Designing an antibody against a Streptomyces VOC domain-containing protein

A lysine sits amid the loop that this antibody Fv faces on its target, a VOC domain-containing protein from Streptomyces. Every structure here is modelled, and every verdict on binding is a prediction drawn from those models, not a measurement.

Target: MPLQMELVAITLDCPDPLALAAFYQQATGFEPHPKSDAEFAGLNREDGLFIGFQRVEDYRAPSWPGQIVLQQLHICFKVVESLDEAEARLLELGAGKPDHQPHGDRARVLTDPAGHPFCIDTR

Starting antibody: VH: EVQLQQSGAELVRAGSSVKMSCKASGYTFTSYIINWVKQRPGQGLEWIGYIRPRSGYTKYNEKFKGKTTLTVDKSSSTAYMQLRSLTSEDSAVYFCARDERGTFLSRFDYWGQGTTLTVSS VL: DISMTQGTSSLSARLGDRVTISCRASQDVKNYVNWYQQKPDGTVSLLIYYTNKLRSGVPSRFSGSGSGTDYSLTISTLEQEDIATYFCQQDYYLPLTFGGGTKLEIK

The two are predicted to dock like this:
């Protein structure tokens, strides 16, 4: 039988937790956890999911889609804006856009300031 | 068995400094935050601050900034708290307490036995 | 700073009584409330975390409840070993803050 489990948190490695949390805060509006610091920061969603950012020494950004430095995971955000509008805003906030775009018109892949790939999707 | 063993009681003169210790055993010292808490006689508990032993990163209650310095020695699994410019208001029992790393649930699951500081004029 | 107010500083009850200790936060602390027990010899132990989660090894007669600004600790059937001072603590905002304590005595 399955265990009684809840997904309560996901955590990304990064070189600068406060800066990465600020990027996602500006992008999502999720509430910063007041105990965020230079070693570990995070954001709360109203439903209880916590998105954490852990400082690691000698951080190496993912090389996605290359496999030299593997992505840690691939978050996908549903957006209500058009993909063009959402992408433009995220680029202003400090996101990057990799050349590899495997989803055509359905979704776009961007990278956060620590180099983690993530998707925006209108579904 | 997780234990936090604190140094013994201190009687010190006003104006001096004191450094007390909190030795951890029974767990991986660098995996948990150490908090410090003040309890004055007949009063409640005040949070002083914490230290992350792996990096030495500290966070202080603003009330204690400038009064307190938190440090660790990873090789001996020991956390230290130094109080400076002592006054009678610093007379209290001081606790160290363990906290989980990587979460914001600051549940102090293990506490030291406390160090009593008495500051004489 | 978030103040945590325990409205009763001292409480007497009989063995076997149901005892409830209340705690009020000055603003919503998102259920990030812990309860600690300090025995007469000064030793401090965690009882309850995140409002209602019982620490492993703590007797089931202890329970916690609340939300928003109002929280409580309940001892369903008071025992002699429960003589202690009980502190609530919020752990959502910095600085971390504690209630003033409720000293529980058996009459």
């Amino acid at each position: 039988m399955p265990l009684q489990m809840e997904l309560v948190a996901i955590t990304l490695d990064c070189p600068d937790p406060l800066a990465l949390a600020a990027f996602y805060q500006q992008a999502t509006g999720f509430e910063p956890h007041p105990k965020s610091d230079a070693e570990f920061a995070g954001l709360n969603r109203e439903d209880g999911l916590f998105i954490g950012f852990q400082r690691v020494e000698d951080y190496r950004a993912p090389s996605w889609p290359g496999q030299i430095v593997l992505q840690q995971l691939h978050i996908c955000f549903k957006v209500v804006e058009s993909l063009d509008e959402a992408e433009a805003r995220l680029l202003e906030l400090g996101a990057g856009k990799p050349d590899h775009q495997p989803h055509g018109d359905r979704a776009r892949v961007l990278t956060d300031p620590a180099g983690h790939p993530f998707c925006i999707d209108t579904r | 068995e997780v234990q936090l063993q604190q140094s013994g009681a201190e009687l010190v003169r006003a104006g001096s400094s004191v450094k007390m210790s909190c030795k951890a055993s029974g767990y991986t010292f660098t995996s948990y935050i150490i908090n410090w808490v003040k309890q004055r006689p007949g009063q409640g508990l005040e949070w002083i601050g914490y230290i992350r032993p792996r990096s030495g990163y500290t966070k202080y209650n603003e009330k204690f900034k400038g009064k307190t310095t938190l440090t660790v020695d990873k090789s001996s699994s020991t956390a230290y708290m130094q109080l400076r410019s002592l006054t009678s208001e610093d007379s209290a029992v001081y606790f160290c307490a363990r906290d989980e790393r990587g979460t914001f649930l600051s549940r102090f699951d293990y506490w030291g036995q406390g160090t009593t500081l008495t500051v004489s004029s | 700073d978030i103040s945590m107010t325990q409205g009763t500083s001292s409480l007497s009850a009989r063995l076997g009584d149901r005892v409830t200790i209340s705690c009020r936060a000055s603003q919503d602390v998102k259920n990030y409330v812990n309860w600690y027990q300090q025995k007469p010899d000064g030793t401090v132990s965690l009882l309850i975390y995140y409002t209602n989660k019982l620490r492993s090894g703590v007797p089931s007669r202890f329970s916690g409840s609340g939300s928003g600004t109002d929280y409580s600790l309940t001892i369903s059937t008071l025992e002699q070993e429960d003589i202690a001072t009980y502190f609530c603590q919020q752990d959502y905002y910095l600085p971390l803050t504690f209630g003033g304590g409720t000293k529980l005595e058996i009459k």

H: and L: mark the heavy and light chains, each numbered sequentially; unprefixed residues are the target's. The lysine, K35, lies in the H33–A38 loop, beside strands carrying A9, E39, F40 and F50. Each mutant is compared with the parent sequence, the best design so far.

1. Problem: H:S106 in CDR-H3 hydrogen-bonds to K35, and L:Y92 in CDR-L3 packs against H33 and P34. Can H:S106G with L:Y92F be regarded as beneficial? Solution: No, it is predicted to be highly detrimental, and no reliable pose emerges. Glycine has no side chain to engage the lysine, which may be the cause.

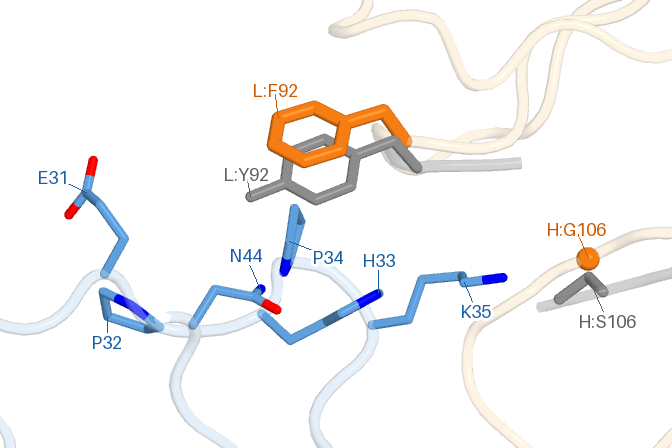
L:Y92F and H:S106G near H33, P34 and K35, with old side chains gray, new ones orange and target residues blue. These views use one predicted model apiece and draw its polar contacts as dashes; some don't hold up in repeat predictions, and the text doesn't count them.

2. Problem: H:Y50 in CDR-H2 hydrogen-bonds to D37, while H:L105 in CDR-H3 grazes K35. Is H:Y50M with H:L105G positive, negative or null for predicted affinity? Solution: Null, most likely. Methionine only brushes D37, glycine makes no lasting contact, and H:F104 leaves S36 and A41. H:K59 may compensate by salt-bridging D37 and hydrogen-bonding to the K35 backbone.

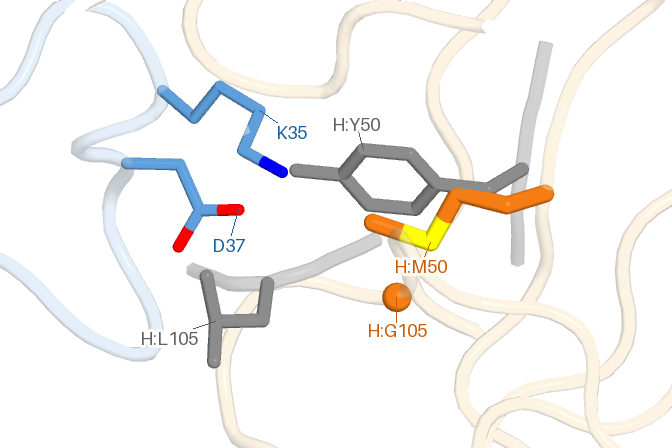
H:Y50M and H:L105G with K35 and D37.

3. Problem: H:Y57 in CDR-H2 lies against D37, A38 and E39; L:K30 in CDR-L1 has no stable contact. Should we worry that H:Y57R with L:K30Y might wreck binding? Solution: Yes, binding is predicted to worsen sharply, with no dependable pose. Arginine seems a natural partner for acids, but the ring's flat surface may matter more.

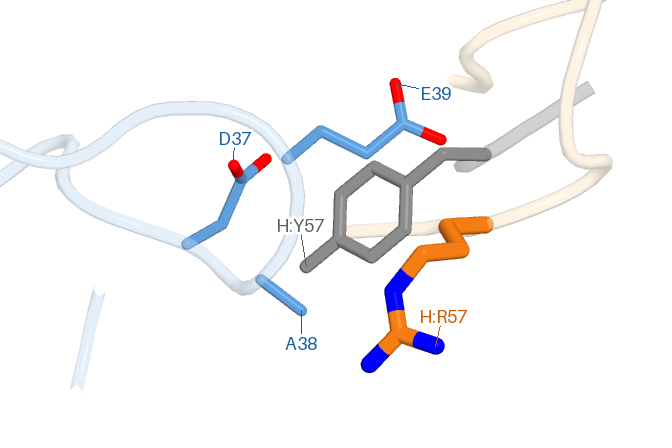
H:Y57R beside D37, A38 and E39.

4. Problem: H:R52 in CDR-H2 salt-bridges D37 and leans on E39; L:Y92 rests on H33 and P34. Does H:R52Y with L:Y92F make the binder less effective? Solution: No, it is predicted to be more effective, and becomes the parent sequence. H:Y52 hydrogen-bonds to D37 and packs against both acids, perhaps fitting better than arginine. L:F92 keeps its predecessor's contacts, which points suspicion at the glycine in mutant 1.

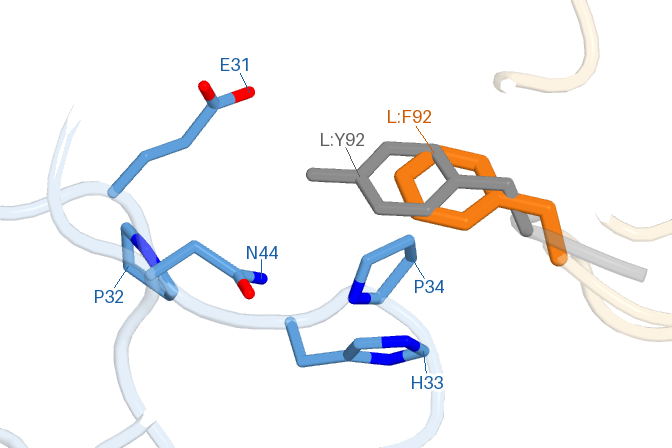
L:Y92F beside H33 and P34.

5. Problem: H:F104 in CDR-H3 nestles among H33, K35, S36, F40, A41 and F50, its backbone hydrogen-bonded to K35, as is the H:S106 side chain. Would H:F104L with H:S106D tighten or loosen the grip? Solution: Tighten it, the model predicts, and both carry forward. Leucine keeps these contacts except S36 and A41, while aspartate salt-bridges K35. H:R101 now pairs with D37, despite nearing the positive K35, and L:Y32 hydrogen-bonds to H33. Charge pairing plausibly helps, though neither mutation is tested alone.

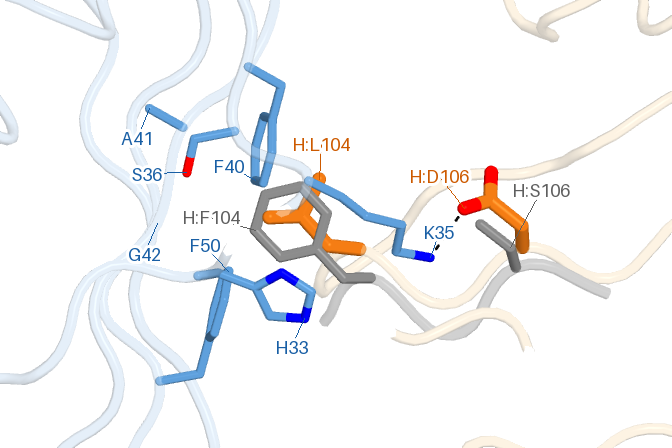
H:F104L and H:S106D with H33, K35, F40 and F50.

6. Problem: In CDR-H3, H:T103 touches F50 and H:L105 skims K35. Is H:T103H with H:L105R affinity-enhancing, affinity-reducing or affinity-neutral? Solution: Affinity-neutral, by prediction. Histidine reaches A9 as well as F50, arginine still only skims K35, and L:D91 gains a salt bridge to K35. Extra contacts evidently need not bring a gain.

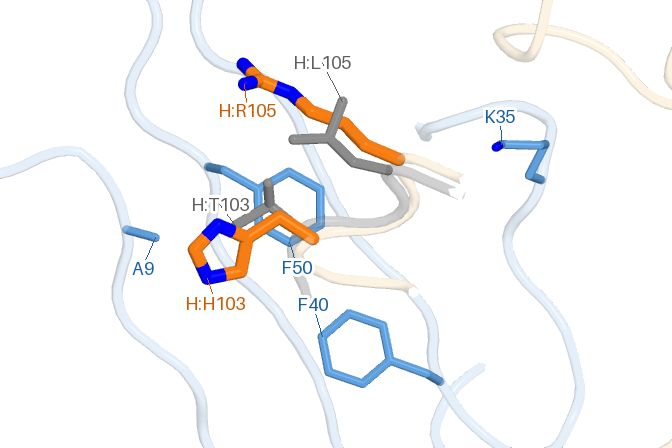
H:T103H and H:L105R with A9, K35 and F50.

7. Problem: H:Y52 and H:Y57 cover D37 and E39, H:R101 pairs with D37, and H:D106 with K35. Can H:Y52R, H:Y57A, H:R101Y and H:D106S together be considered beneficial? Solution: No, the predicted harm is large. The pose shifts: H:R52 salt-bridges D37, H:Y101 meets the E39 backbone and F40, and H:S106 and H:D99 engage K35. These apparently cannot make up for losing the H:Y57 packing and the H:L104 backbone bond, among other contacts.

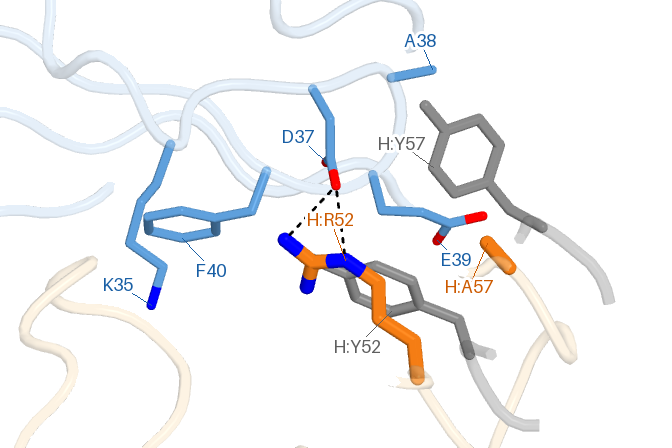
H:Y52R and H:Y57A with D37, A38 and E39.

8. Problem: H:S55 hydrogen-bonds to E39, H:L104 lies among H33, K35, F40 and F50, L:Y32 bonds to H33, and L:Y93 rests on P34. How would you rate H:S55G, H:L104H, L:Y32V and L:Y93F together? Solution: Strongly negative for predicted affinity, most likely. L:F93 keeps P34, but glycine hardly reaches E39, valine loses H33, and histidine retains only F50. A polar ring may suit this largely hydrophobic patch poorly.

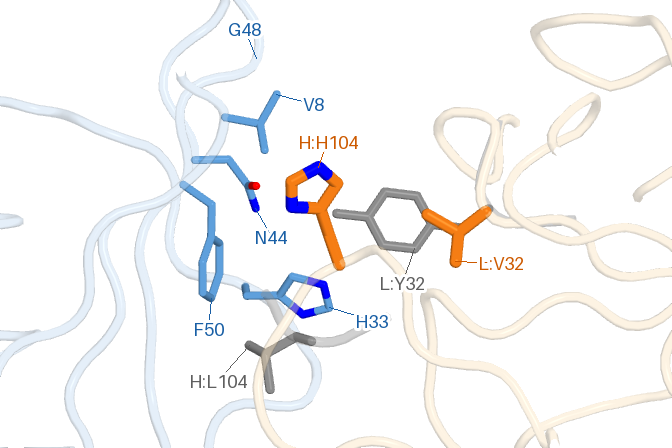
H:L104H and L:Y32V near H33 and F50, with the old binder laid onto the new pose.

9. Problem: H:P53 in CDR-H2 has no lasting contact, and H:G102 in CDR-H3 grazes F40. Should we fear H:P53T with H:G102R? Solution: No, it seems to leave predicted binding alone. H:R101 and L:D91 gain bonds to K35, but neither new residue engages the target, which probably explains the tolerance.

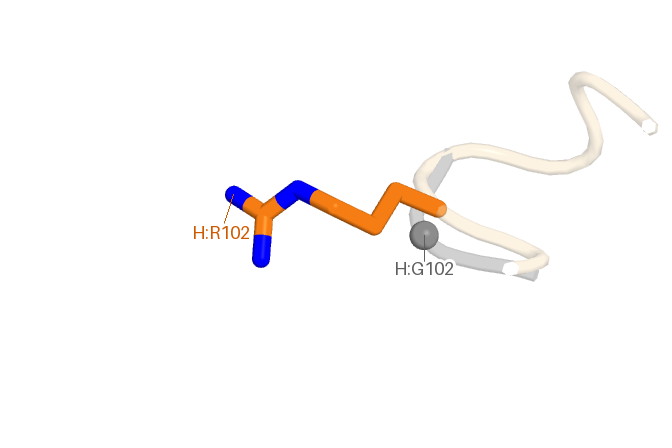
H:G102R, with no target residue near enough to draw.

10. Problem: H:Y57 spans D37, A38 and E39, and L:Y32 in CDR-L1 hydrogen-bonds to H33. Does H:Y57L with L:Y32F render the binder less effective? Solution: Yes, less effective in the model. Leucine keeps A38 and E39 but loses D37, and phenylalanine, lacking the hydroxyl, only brushes H33. Reduced coverage of the acidic stretch is a plausible cause.

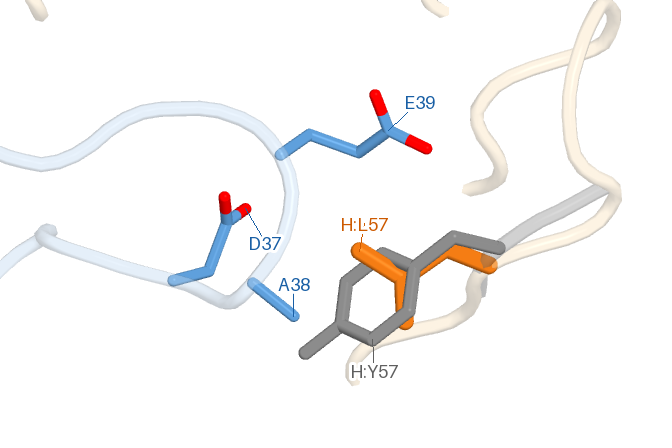
H:Y57L beside D37, A38 and E39.

11. Problem: In CDR-H3, H:E100 has no stable contact and H:L105 skims K35. Would H:E100D with H:L105R tighten or loosen the modelled grip? Solution: Neither, likely. L:Y32 stops packing on H33, but both mutated positions stay peripheral, so their chemistry probably matters little.

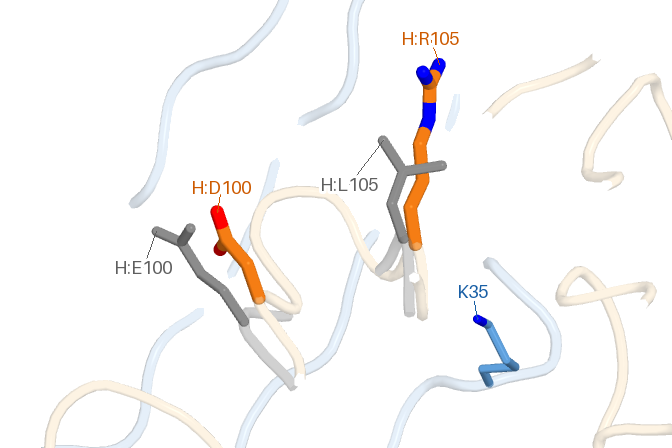
H:E100D and H:L105R with K35.

12. Problem: H:R54 in CDR-H2 grazes E57, and H:D106 salt-bridges K35. Which affinity category fits H:R54K with H:D106Q? Solution: Strongly affinity-reducing, by prediction, with no trustworthy pose. The lysine swap is conservative, so suspicion falls on glutamine, which is uncharged and longer than aspartate.

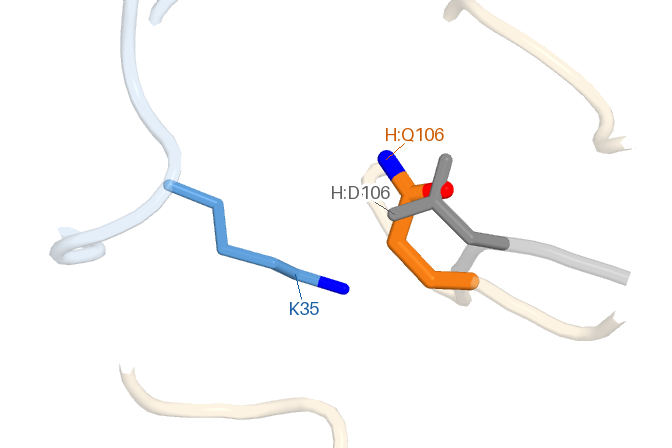
H:D106Q beside K35.

13. Problem: H:I34 in CDR-H1 makes no lasting contact, H:G102 grazes F40, H:T103 touches F50, and L:Y32 bonds to H33. Can H:I34M, H:G102R, H:T103H and L:Y32T together be regarded as beneficial? Solution: Yes, the set is predicted to be beneficial and becomes the parent sequence. Histidine adds A9, the other new residues stay off the target, and L:D91 salt-bridges K35. Both gains also appeared in the neutral mutant 6, so contacts do not explain the improvement.

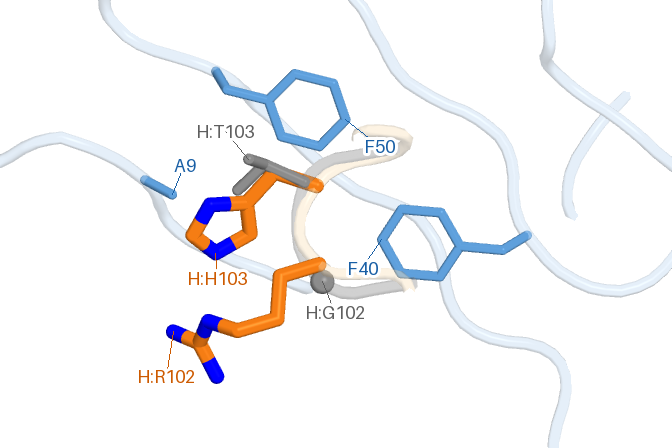
H:T103H and H:G102R with A9, F40 and F50.

14. Problem: H:Y52 and H:Y57 cover D37 and E39, H:L104 sits against K35, F40 and F50, and L:Y93 rests on P34. Is combining H:Y52S, H:Y57M, H:L104P and L:Y93N positive, negative or null? Solution: Very negative for predicted affinity, most likely, and no credible pose is found. Aromatic packing surfaces are removed, and proline constrains a backbone that bonded to K35; any of these could be responsible.

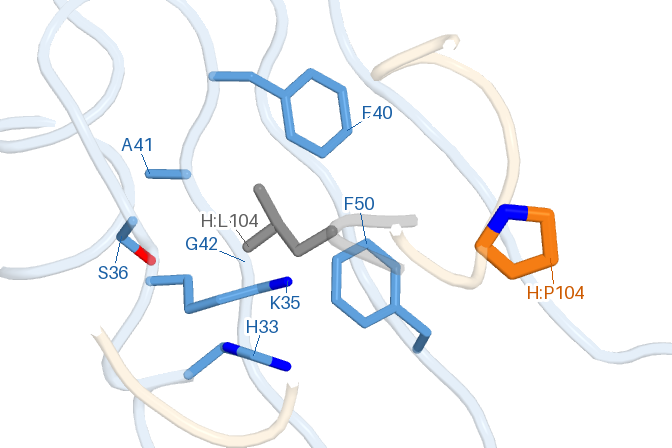
H:L104P near K35, F40 and F50, with the mutant laid onto the earlier design's pose.

15. Problem: H:S55 bonds to E39, while H:L104, H:D106 and L:L94 surround K35. Should H:S55A, H:L104T, H:D106S and L:L94H together worry us? Solution: Yes, binding is predicted to worsen greatly, and the model settles on no pose. Removing a hydroxyl, a charge and hydrophobic bulk probably undermines several supports at once.

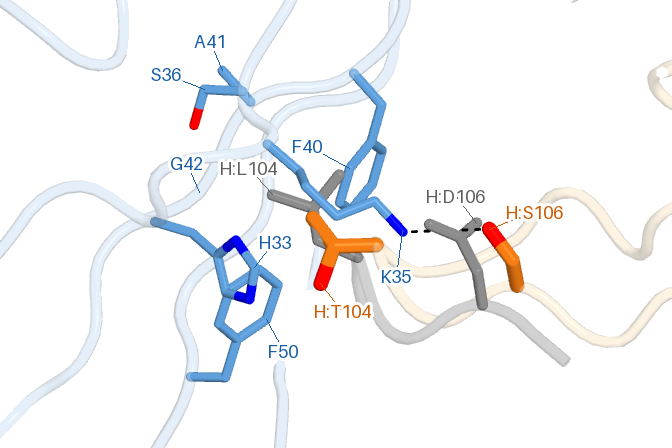
H:L104T and H:D106S with K35, F40 and F50.

16. Problem: H:D99 in CDR-H3 has no stable contact, H:L104 and H:D106 hold K35, and L:F92 lies on H33 and P34. Do H:D99S, H:L104F, H:D106S and L:F92Y make the binder less effective? Solution: Yes, it is predicted to be less effective. L:Y92 keeps its contacts, but H:S106 lets go of K35 and H:F104 lacks the backbone bond. H:R101 switches from D37 to E39, and H:H103 leaves A9. A looser hold on the lysine is a likely reason.

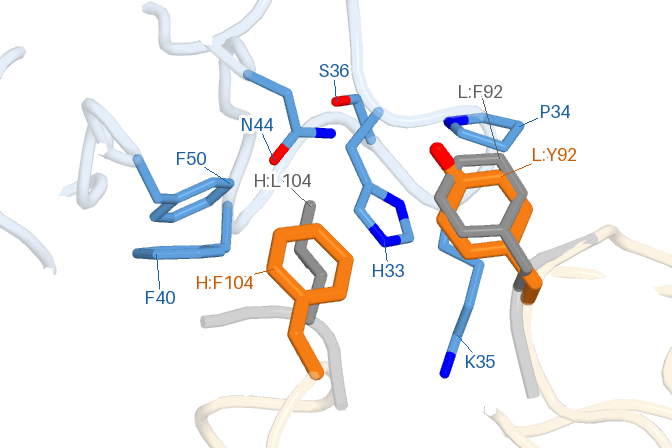
H:L104F and L:F92Y with H33, P34, K35 and F50.

17. Problem: H:S31 in CDR-H1 makes no lasting contact, and H:L105 skims K35. Would H:S31D with H:L105R tighten or loosen the predicted grip? Solution: Neither, likely. Aspartate stays off the target and arginine merely grazes K35, so neither charge seems to find a partner there.

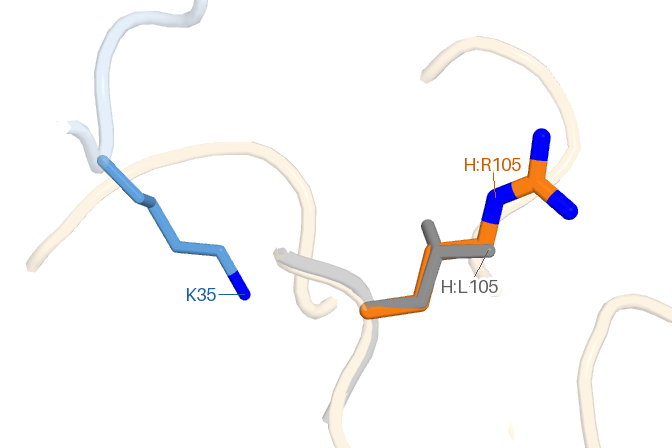
H:L105R beside K35.

The best design is mutant 13, carrying H:I34M, H:R52Y, H:G102R, H:T103H, H:F104L, H:S106D, L:Y32T and L:Y92F. It is predicted to bind far better than the start, with moderate confidence in its interface.

Final antibody: VH: EVQLQQSGAELVRAGSSVKMSCKASGYTFTSYIMNWVKQRPGQGLEWIGYIYPRSGYTKYNEKFKGKTTLTVDKSSSTAYMQLRSLTSEDSAVYFCARDERRHLLDRFDYWGQGTTLTVSS VL: DISMTQGTSSLSARLGDRVTISCRASQDVKNTVNWYQQKPDGTVSLLIYYTNKLRSGVPSRFSGSGSGTDYSLTISTLEQEDIATYFCQQDFYLPLTFGGGTKLEIK

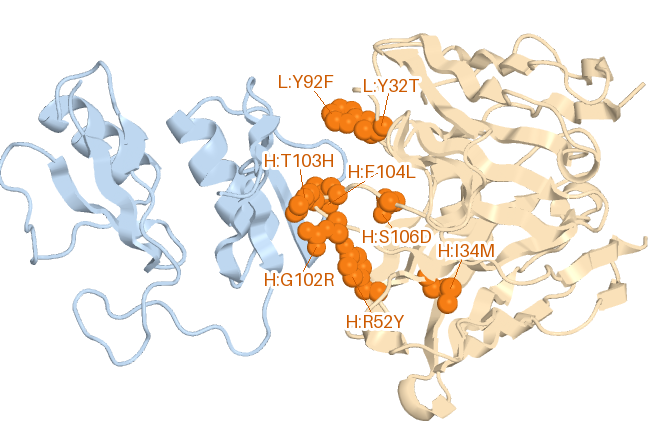
The final complex, with the target pale blue, the binder pale orange and side chains that differ from the start as orange spheres.

What does this target want? The predictions favor enclosing K35 with aspartates at H:106 and L:91, leucine at L:94, and a backbone hydrogen bond from H:104. Leucine at H:104 also suits the patch formed by H33, F40 and F50, with H:H103 alongside. Across D37–E39 they favor tyrosines at H:52 and H:57, supported by hydrogen bonds from H:Y50 and H:S55 and a salt bridge from H:R101. Aromatic rings at L:92 and L:93 cover H33 and P34. H:105 tolerates variety, and L:32 need not bond to H33.

Since mutations came in groups, individual credit is uncertain. Still, the predictions argue against replacing H:Y57, putting a polar residue or proline at H:104, removing the charge at H:106, or assuming that an acidic patch is best met with arginine.